Interviewer: The target is a bacterial C_GCAxxG_C_C family protein.

Target sequence: MEKTINGHTKEEAIALAFKLGFESEKNRTSCSQSSFHAITTVLGYRNPIIFKALSPLQGGGADSSLNSCGAFCGPLVVFGMFFGRDYSLWEKRGTDLKASILGEKLLKKFHETYGSAICKDIQSHCLGFKTQFIKDGKLDKEALKKFELNGGHEIVAPTIVGRGAAWAVEILWDELPKDQDIDLTDIPSMGEAEKMLTDKIKNL

Starting nanobody sequence: EVQLVESGGGLVQPGRSLTLSCAASGFNMNYYIMGWYRQAPGKQRELVAAIVDDVTSYADSVKGRFTISRDNAKNSIYLQMNSLRPEDTALYYCAAQTVRSPKTYWGQGTQVTVSS

Predicted structure:
């Protein structure tokens, strides 16, 4: 019987990850959050604290375009969620490179497709120009408008995010257990976990 | 072999409508970003509309006037163009982009000319 994760075959999961990444970026933005959302939704693993923490990784880091694309960072965080070095191993300066090795596979996909995983370089590849949306604490409305007029959030960023999510699912497929080997009910929904955190913050 | 064949172009008066068709063969559209692009003389090729499963995207210049759709049984996409303007005159291309690799497949294009 063909392996499934969260009820999806491999090719179904990859296609759905692309669609969800594309749709999420187009309709809600944040490439870091949208790629994370797509991957975790397809695979049935959610973490609202991690989702929230991805916000400032948008737009090439703090909307600067100067650093890694959020469509690369979101998947890296997913790899870390599953295979990152545990706190106890970190405390004793132990080594665990699995998440980084998976990240290198994703980096190769970005380089093969866009020549880079740096936001400004990907923008130059796809659009012929680069844009910094936030500088000195202010939104550059003219830069954002130029980005939008050239299909920035209508197709360019959604495609990049969709591909990042699809590649991440492809990379993760043989690294995760099949459905019959796990109990997914131990992972709270995004809404449940966000409420739990919000309630705790209110009680400080 | 991936093939994309556009049809339905022609000469039409301003304010009128036209429907373009693109028949795809050699692949399953579910694993592609399907779209319409256009190129006017002396200009760069630009996105008109795209569709990923049931999610649609449009260039600002055509929103509200053009509608992209797909028919999985015929492995085809369509572009319904309403309220045509002279600036819509261009060679219209069907395109298929793969979701996992940088490959883009293009049709040969169909000419749309809007003039009095």

Designer: All structures and effects on binding here are computed, not measured, and rest on how a structure prediction model rates the interface.

Interviewer: The first trial is V99I/S101T on the nanobody. What happens?

Designer: Predicted affinity increases, and this becomes the template, the design that further mutations build on. Val99 rests against the target's Phe18, while the larger Ile99 also reaches Ala15 and forms a backbone hydrogen bond to Arg163. Ser101 has such a bond to Arg163, but Thr101 only grazes it, and the binder's Arg100 stops packing against the target's Glu170. Fuller nonpolar contact at 99 may outweigh those losses, though neither mutation is tested alone.

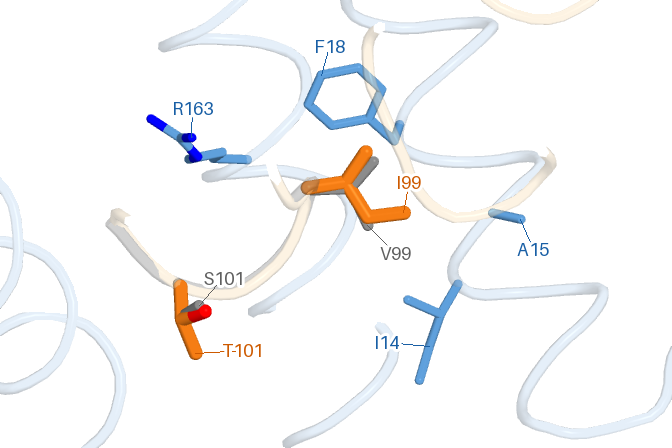
V99I/S101T, with old side chains in gray, new ones in orange, and target residues Ile14, Ala15, Phe18 and Arg163 in blue. Each close-up shows one of several predicted models, with close polar atoms joined by dashes; the text goes by what most predictions agree on, which may be fewer bonds.

Interviewer: What does I33M/Q97E do to that template?

Designer: The variant is superior by the score, so both mutations carry forward. Ile33 contacts the target's Phe18 and Thr159, whereas Met33 lies against Phe22 and Ile155. Gln97's hydrogen bond to the target's Arg163 becomes a salt bridge with Glu97. The binder's Arg100 also gains packing against the target's Trp167 and Glu170. Pairing opposite charges plausibly helps, but its share is unknown.

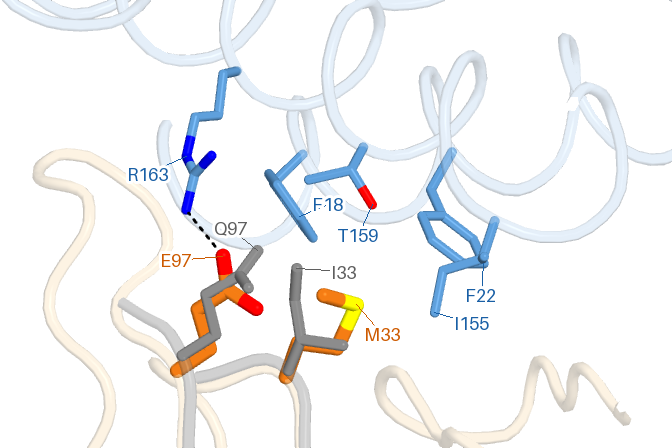
I33M/Q97E with target residues Phe18, Phe22, Ile155, Thr159 and Arg163.

Interviewer: And S57Y/I99W?

Designer: It is expected to be a far weaker binder, so the template stays. Ser57 sits against the target's Glu154 and hydrogen bonds to its backbone, and Ile99 now nestles among the target's Ile14, Ala15 and Phe18. The variant cannot be placed reliably, so any reason is an inference, but two large rings may simply not fit.

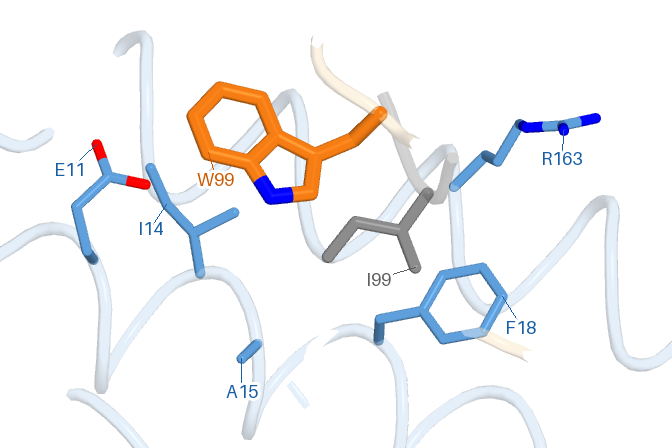
I99W laid onto the template's pose, with target residues Ile14, Ala15, Phe18 and Arg163.

Interviewer: How does Y58K/E97R fare?

Designer: Predicted affinity decreases sharply, and no dependable complex emerges. Arg97 would put a positive charge beside the target's Arg163, replacing a salt bridge with likely repulsion. Tyr58 meets the target's Glu154 through a backbone hydrogen bond, which says little about the effect of lysine.

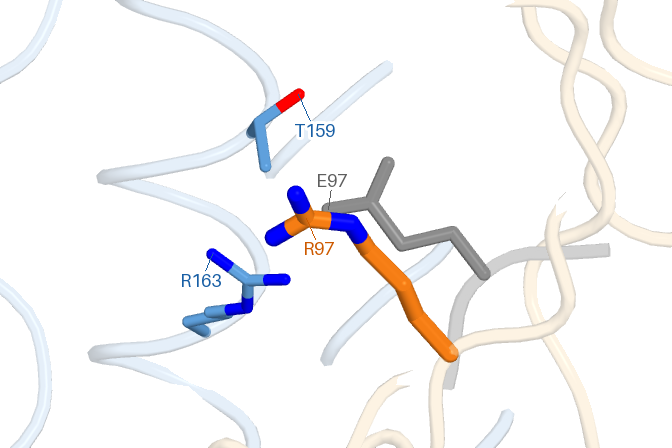
E97R with target residues Thr159 and Arg163.

Interviewer: What about S57F/E97I?

Designer: By the score it is far inferior, and its placement is uncertain. Phenylalanine lacks the hydroxyl that Ser57 offers the target's Glu154, and isoleucine cannot pair with the charge on the target's Arg163. Both sites probably lose a polar interaction.

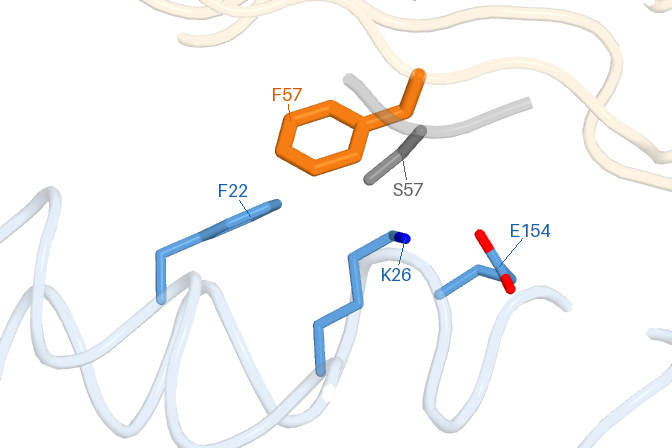
S57F with target residues Phe22, Lys26 and Glu154.

Interviewer: Next is D54W/I99Y.

Designer: A much weaker binder is expected, with no trustworthy contacts to inspect. Replacing Asp54 removes a salt bridge to the target's Lys19. Tyrosine at 99, like tryptophan, may be too bulky for the target's helix surface around Ala15 and Phe18.

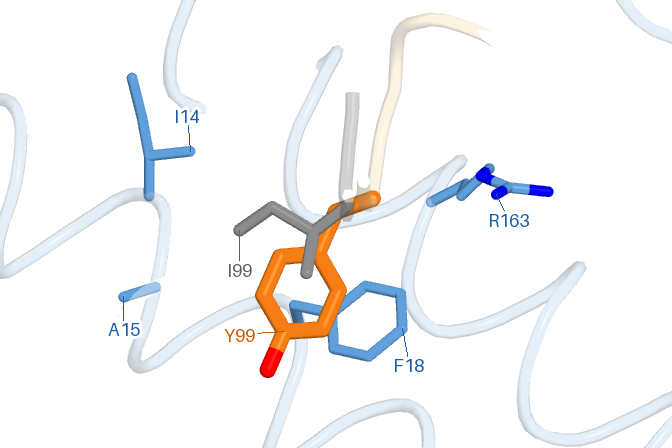
I99Y laid onto the template's pose, with target residues Ile14, Ala15, Phe18 and Arg163.

Interviewer: What comes of D53S/I99V?

Designer: Predicted affinity decreases steeply, leaving the binding mode unresolved. Asp53 lies along the target's Lys19 and makes a salt bridge that serine cannot. Valine trims the nonpolar side chain at 99. The starting design does dock with Val99, which casts suspicion on D53S, although that background differs.

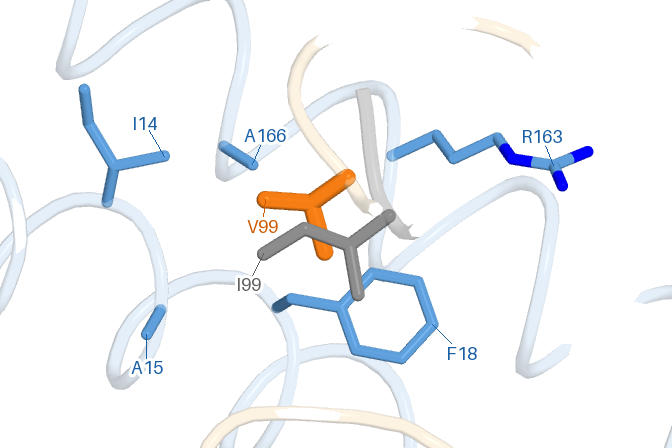
I99V with target residues Ile14, Ala15, Phe18 and Arg163.

Interviewer: And the trial with D54K/P102T?

Designer: It is far inferior by the score and has no reliable orientation. Lys54 would face the target's Lys19 with a like charge, where aspartate attracts it. Pro102 rests on the target's Thr113, and threonine might disturb that contact or loosen the CDR3 loop.

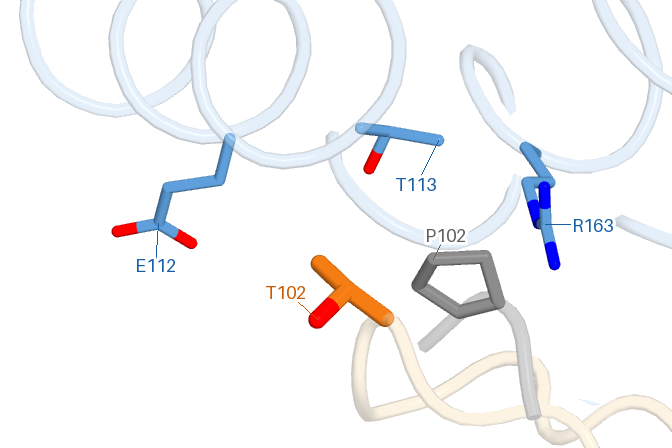
P102T with target residues Glu112, Thr113 and Arg163.

Interviewer: How about V55L/S57N?

Designer: This is expected to be a far weaker binder. Val55 fits against the target's Lys19, Phe22 and Glu23, and Ser57 against Glu154. Both replacements keep the general chemistry but add size, so space along the binder's CDR2 loop may be tight. The modelled complex is too uncertain to confirm that.

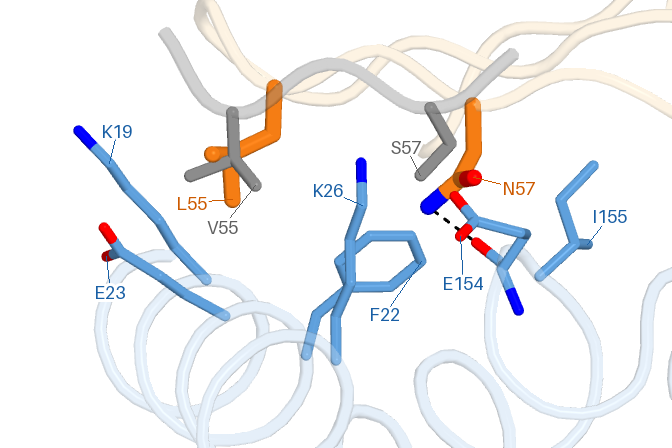
V55L/S57N with target residues Lys19, Phe22, Glu23 and Glu154.

Interviewer: What does D53T/R100G give?

Designer: A large decrease in predicted affinity, with no settled arrangement. Arg100 forms salt bridges with the target's Glu11 and Glu170, leans on Ile14 and Trp167, and has a backbone hydrogen bond to Trp167. Glycine removes that whole side chain, while Thr53 gives up the charge facing the target's Lys19. Either loss could be responsible.

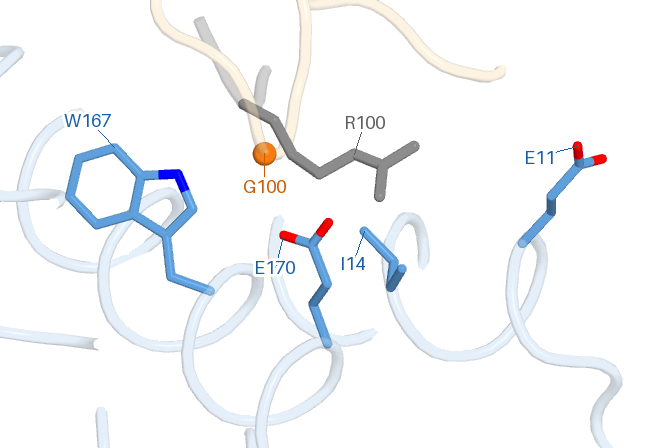
R100G with target residues Glu11, Ile14, Trp167 and Glu170.

Interviewer: And S57P/R100N?

Designer: The pair is far inferior by the score, and its contacts cannot be read with confidence. Asparagine is neutral and probably too short to span the target's Glu11 and Glu170. Proline constrains the backbone at 57 and has no hydroxyl for the target's Glu154.

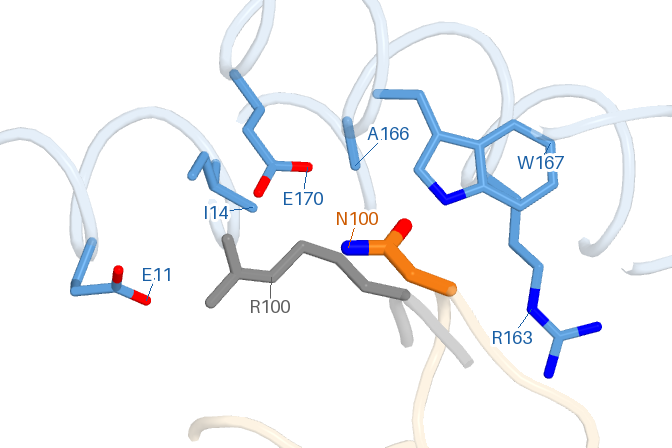
R100N laid onto the template's pose, with target residues Glu11, Ile14, Trp167 and Glu170.

Interviewer: Where does Y31D/Y58R land?

Designer: Predicted affinity decreases greatly. Tyr31 covers the target's Glu11 and Ala15, so aspartate would shrink that contact and could repel Glu11. Arg58 might seem suited to the target's Glu154, but there is no credible docking to show such a pairing.

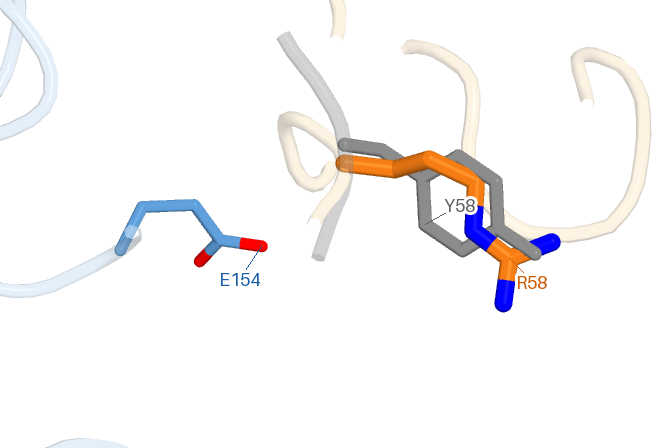
Y58R with target residue Glu154.

Interviewer: What happens with V52A/E97R?

Designer: It is expected to be a much weaker binder, and its position is unclear. Val52 sits among the target's Phe18, Lys19 and Phe22, where alanine would likely leave a gap. Arg97 again reverses the charge facing the target's Arg163.

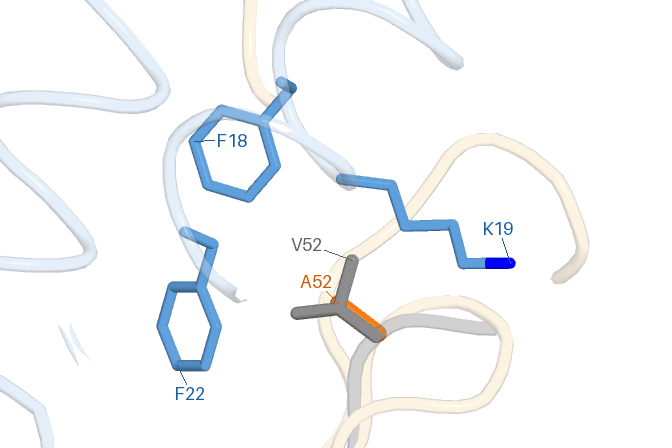
V52A laid onto the template's pose, with target residues Phe18, Lys19 and Phe22.

Interviewer: And with V52W/S57G?

Designer: By the score, that is far inferior, with no convincing fit. Tryptophan may crowd the target's Phe18 and Phe22, which accommodate valine. Glycine drops Ser57's hydrogen bond to the target's Glu154, so smallness alone may not suffice there.

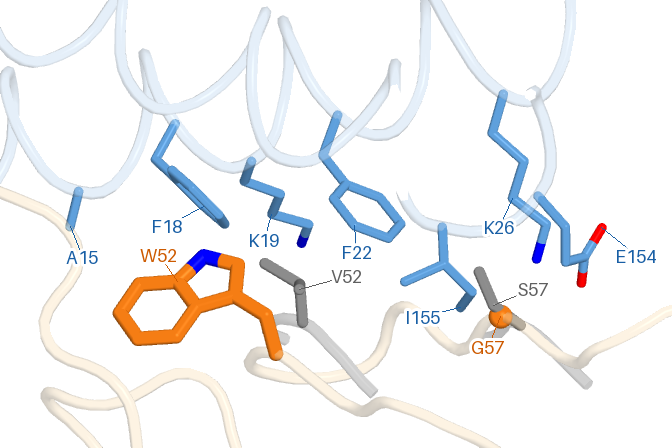
V52W/S57G with target residues Phe18, Lys19, Phe22 and Glu154.

Interviewer: How does Y31R/S57R compare?

Designer: Predicted affinity decreases sharply, and the geometry is unreliable. The arginines would be near the target's Glu11 and Glu154, but opposite charges do not guarantee a fit. Tyr31's flat ring and Ser57's short hydrogen-bonding side chain may matter more.

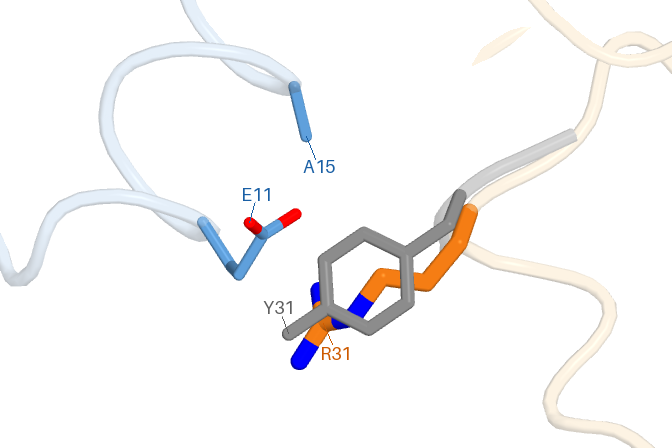
Y31R laid onto the template's pose, with target residues Glu11 and Ala15.

Interviewer: What about Y31V/R100H?

Designer: A far weaker binder is expected, without a well-defined complex. Valine offers less surface than Tyr31 to the target's Glu11 and Ala15. Histidine, shorter than arginine and mostly neutral, is unlikely to keep the salt bridges to the target's Glu11 and Glu170.

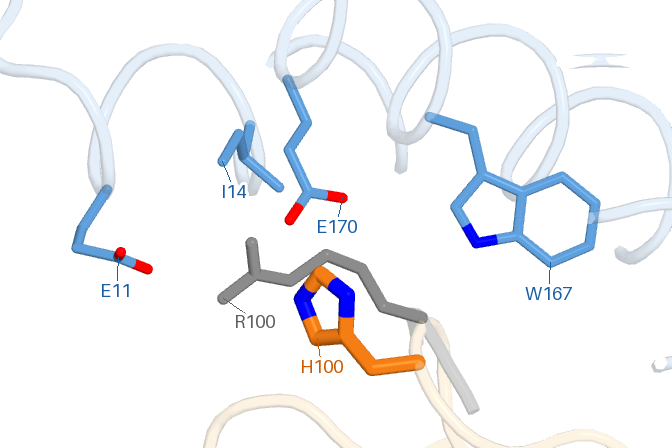
R100H with target residues Glu11, Ile14, Trp167 and Glu170.

Interviewer: Next is E97D/I99L.

Designer: It is far inferior by the score, conservative as both mutations are. Aspartate keeps the charge but may fall short of the target's Arg163. Leucine branches differently from isoleucine and may sit poorly against the target's Ile14, Ala15 and Phe18. Without a dependable placement, the size of the drop stays unexplained.

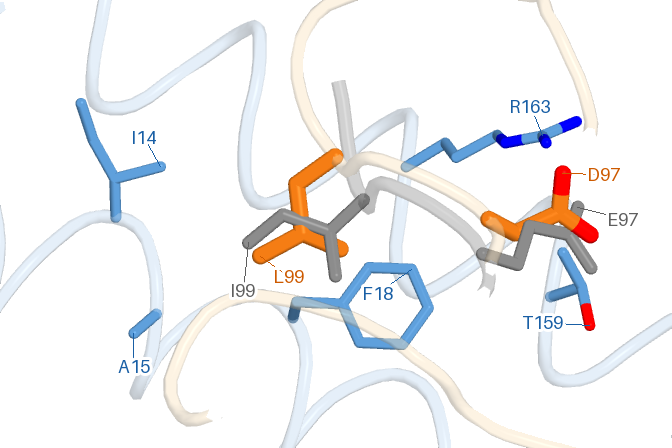
E97D/I99L with target residues Ile14, Ala15, Phe18 and Arg163.

Interviewer: And M33I/T98D?

Designer: Predicted affinity increases, and this becomes the template. Position 33 leaves the target's Phe22 and Ile155 and returns to Phe18 and Thr159. Asp98 keeps Thr98's backbone hydrogen bond to the target's Arg163, and the binder's Thr101 gains one. Meanwhile, the binder's Arg100 loses packing against the target's Trp167 and Glu170. Extra negative charge near Arg163 may help, but Asp98 shows no salt bridge, and the contacts do not settle which mutation matters.

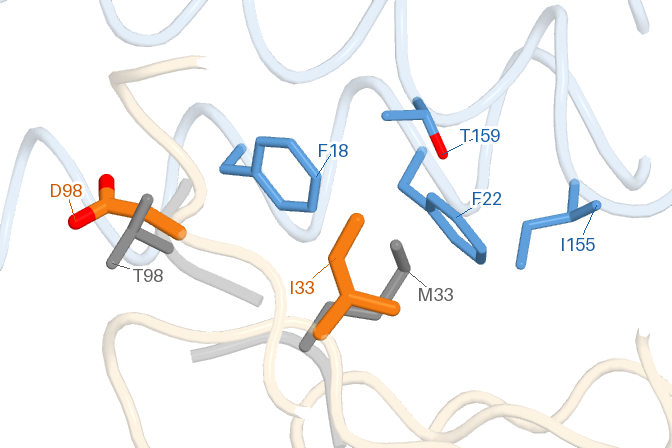
M33I/T98D with target residues Phe18, Phe22, Ile155 and Thr159.

Interviewer: Which design ranks highest overall?

Designer: That template, which differs from the start by Q97E/T98D/V99I/S101T. It is expected to be a far stronger binder than the starting nanobody, and its interface is predicted with confidence.

Its sequence: EVQLVESGGGLVQPGRSLTLSCAASGFNMNYYIMGWYRQAPGKQRELVAAIVDDVTSYADSVKGRFTISRDNAKNSIYLQMNSLRPEDTALYYCAAEDIRTPKTYWGQGTQVTVSS

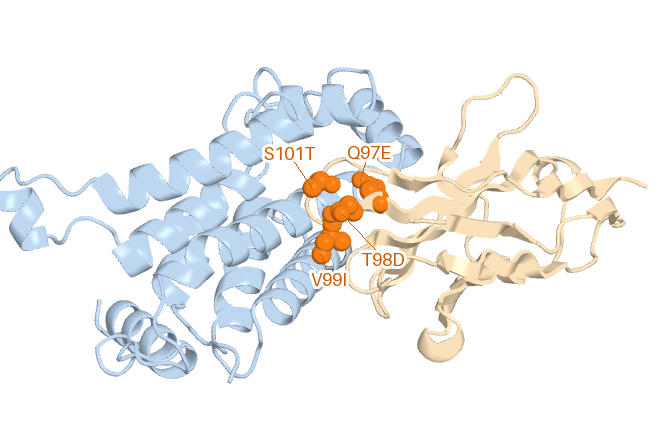
The whole final complex, with the target in pale blue, the binder in pale orange and the Q97E/T98D/V99I/S101T side chains as orange spheres.

Interviewer: So what does this target want from a binder?

Designer: The predictions favor matched charges: binder Asp53 and Asp54 at target Lys19, Glu97 at target Arg163, and Arg100 between target Glu11 and Glu170. Backbone hydrogen bonds from binder positions 98, 99 and 101 also hold Arg163. The target's Glu154 is met by the binder's small, polar Ser57, along with Tyr58 and Lys63.

Along the target helix bearing Ala15, Phe18 and Phe22, they favor the binder's Tyr31 ring and compact, branched nonpolar side chains: Ile33, Val52, Val55 and Ile99.

They disfavor variants with aromatic rings at binder positions 52, 57 or 99, positive charge at 54, 58 or 97, or replacements for Tyr31, Asp53, Ser57 or Arg100. Since every trial changes two residues, each single-position preference remains an inference.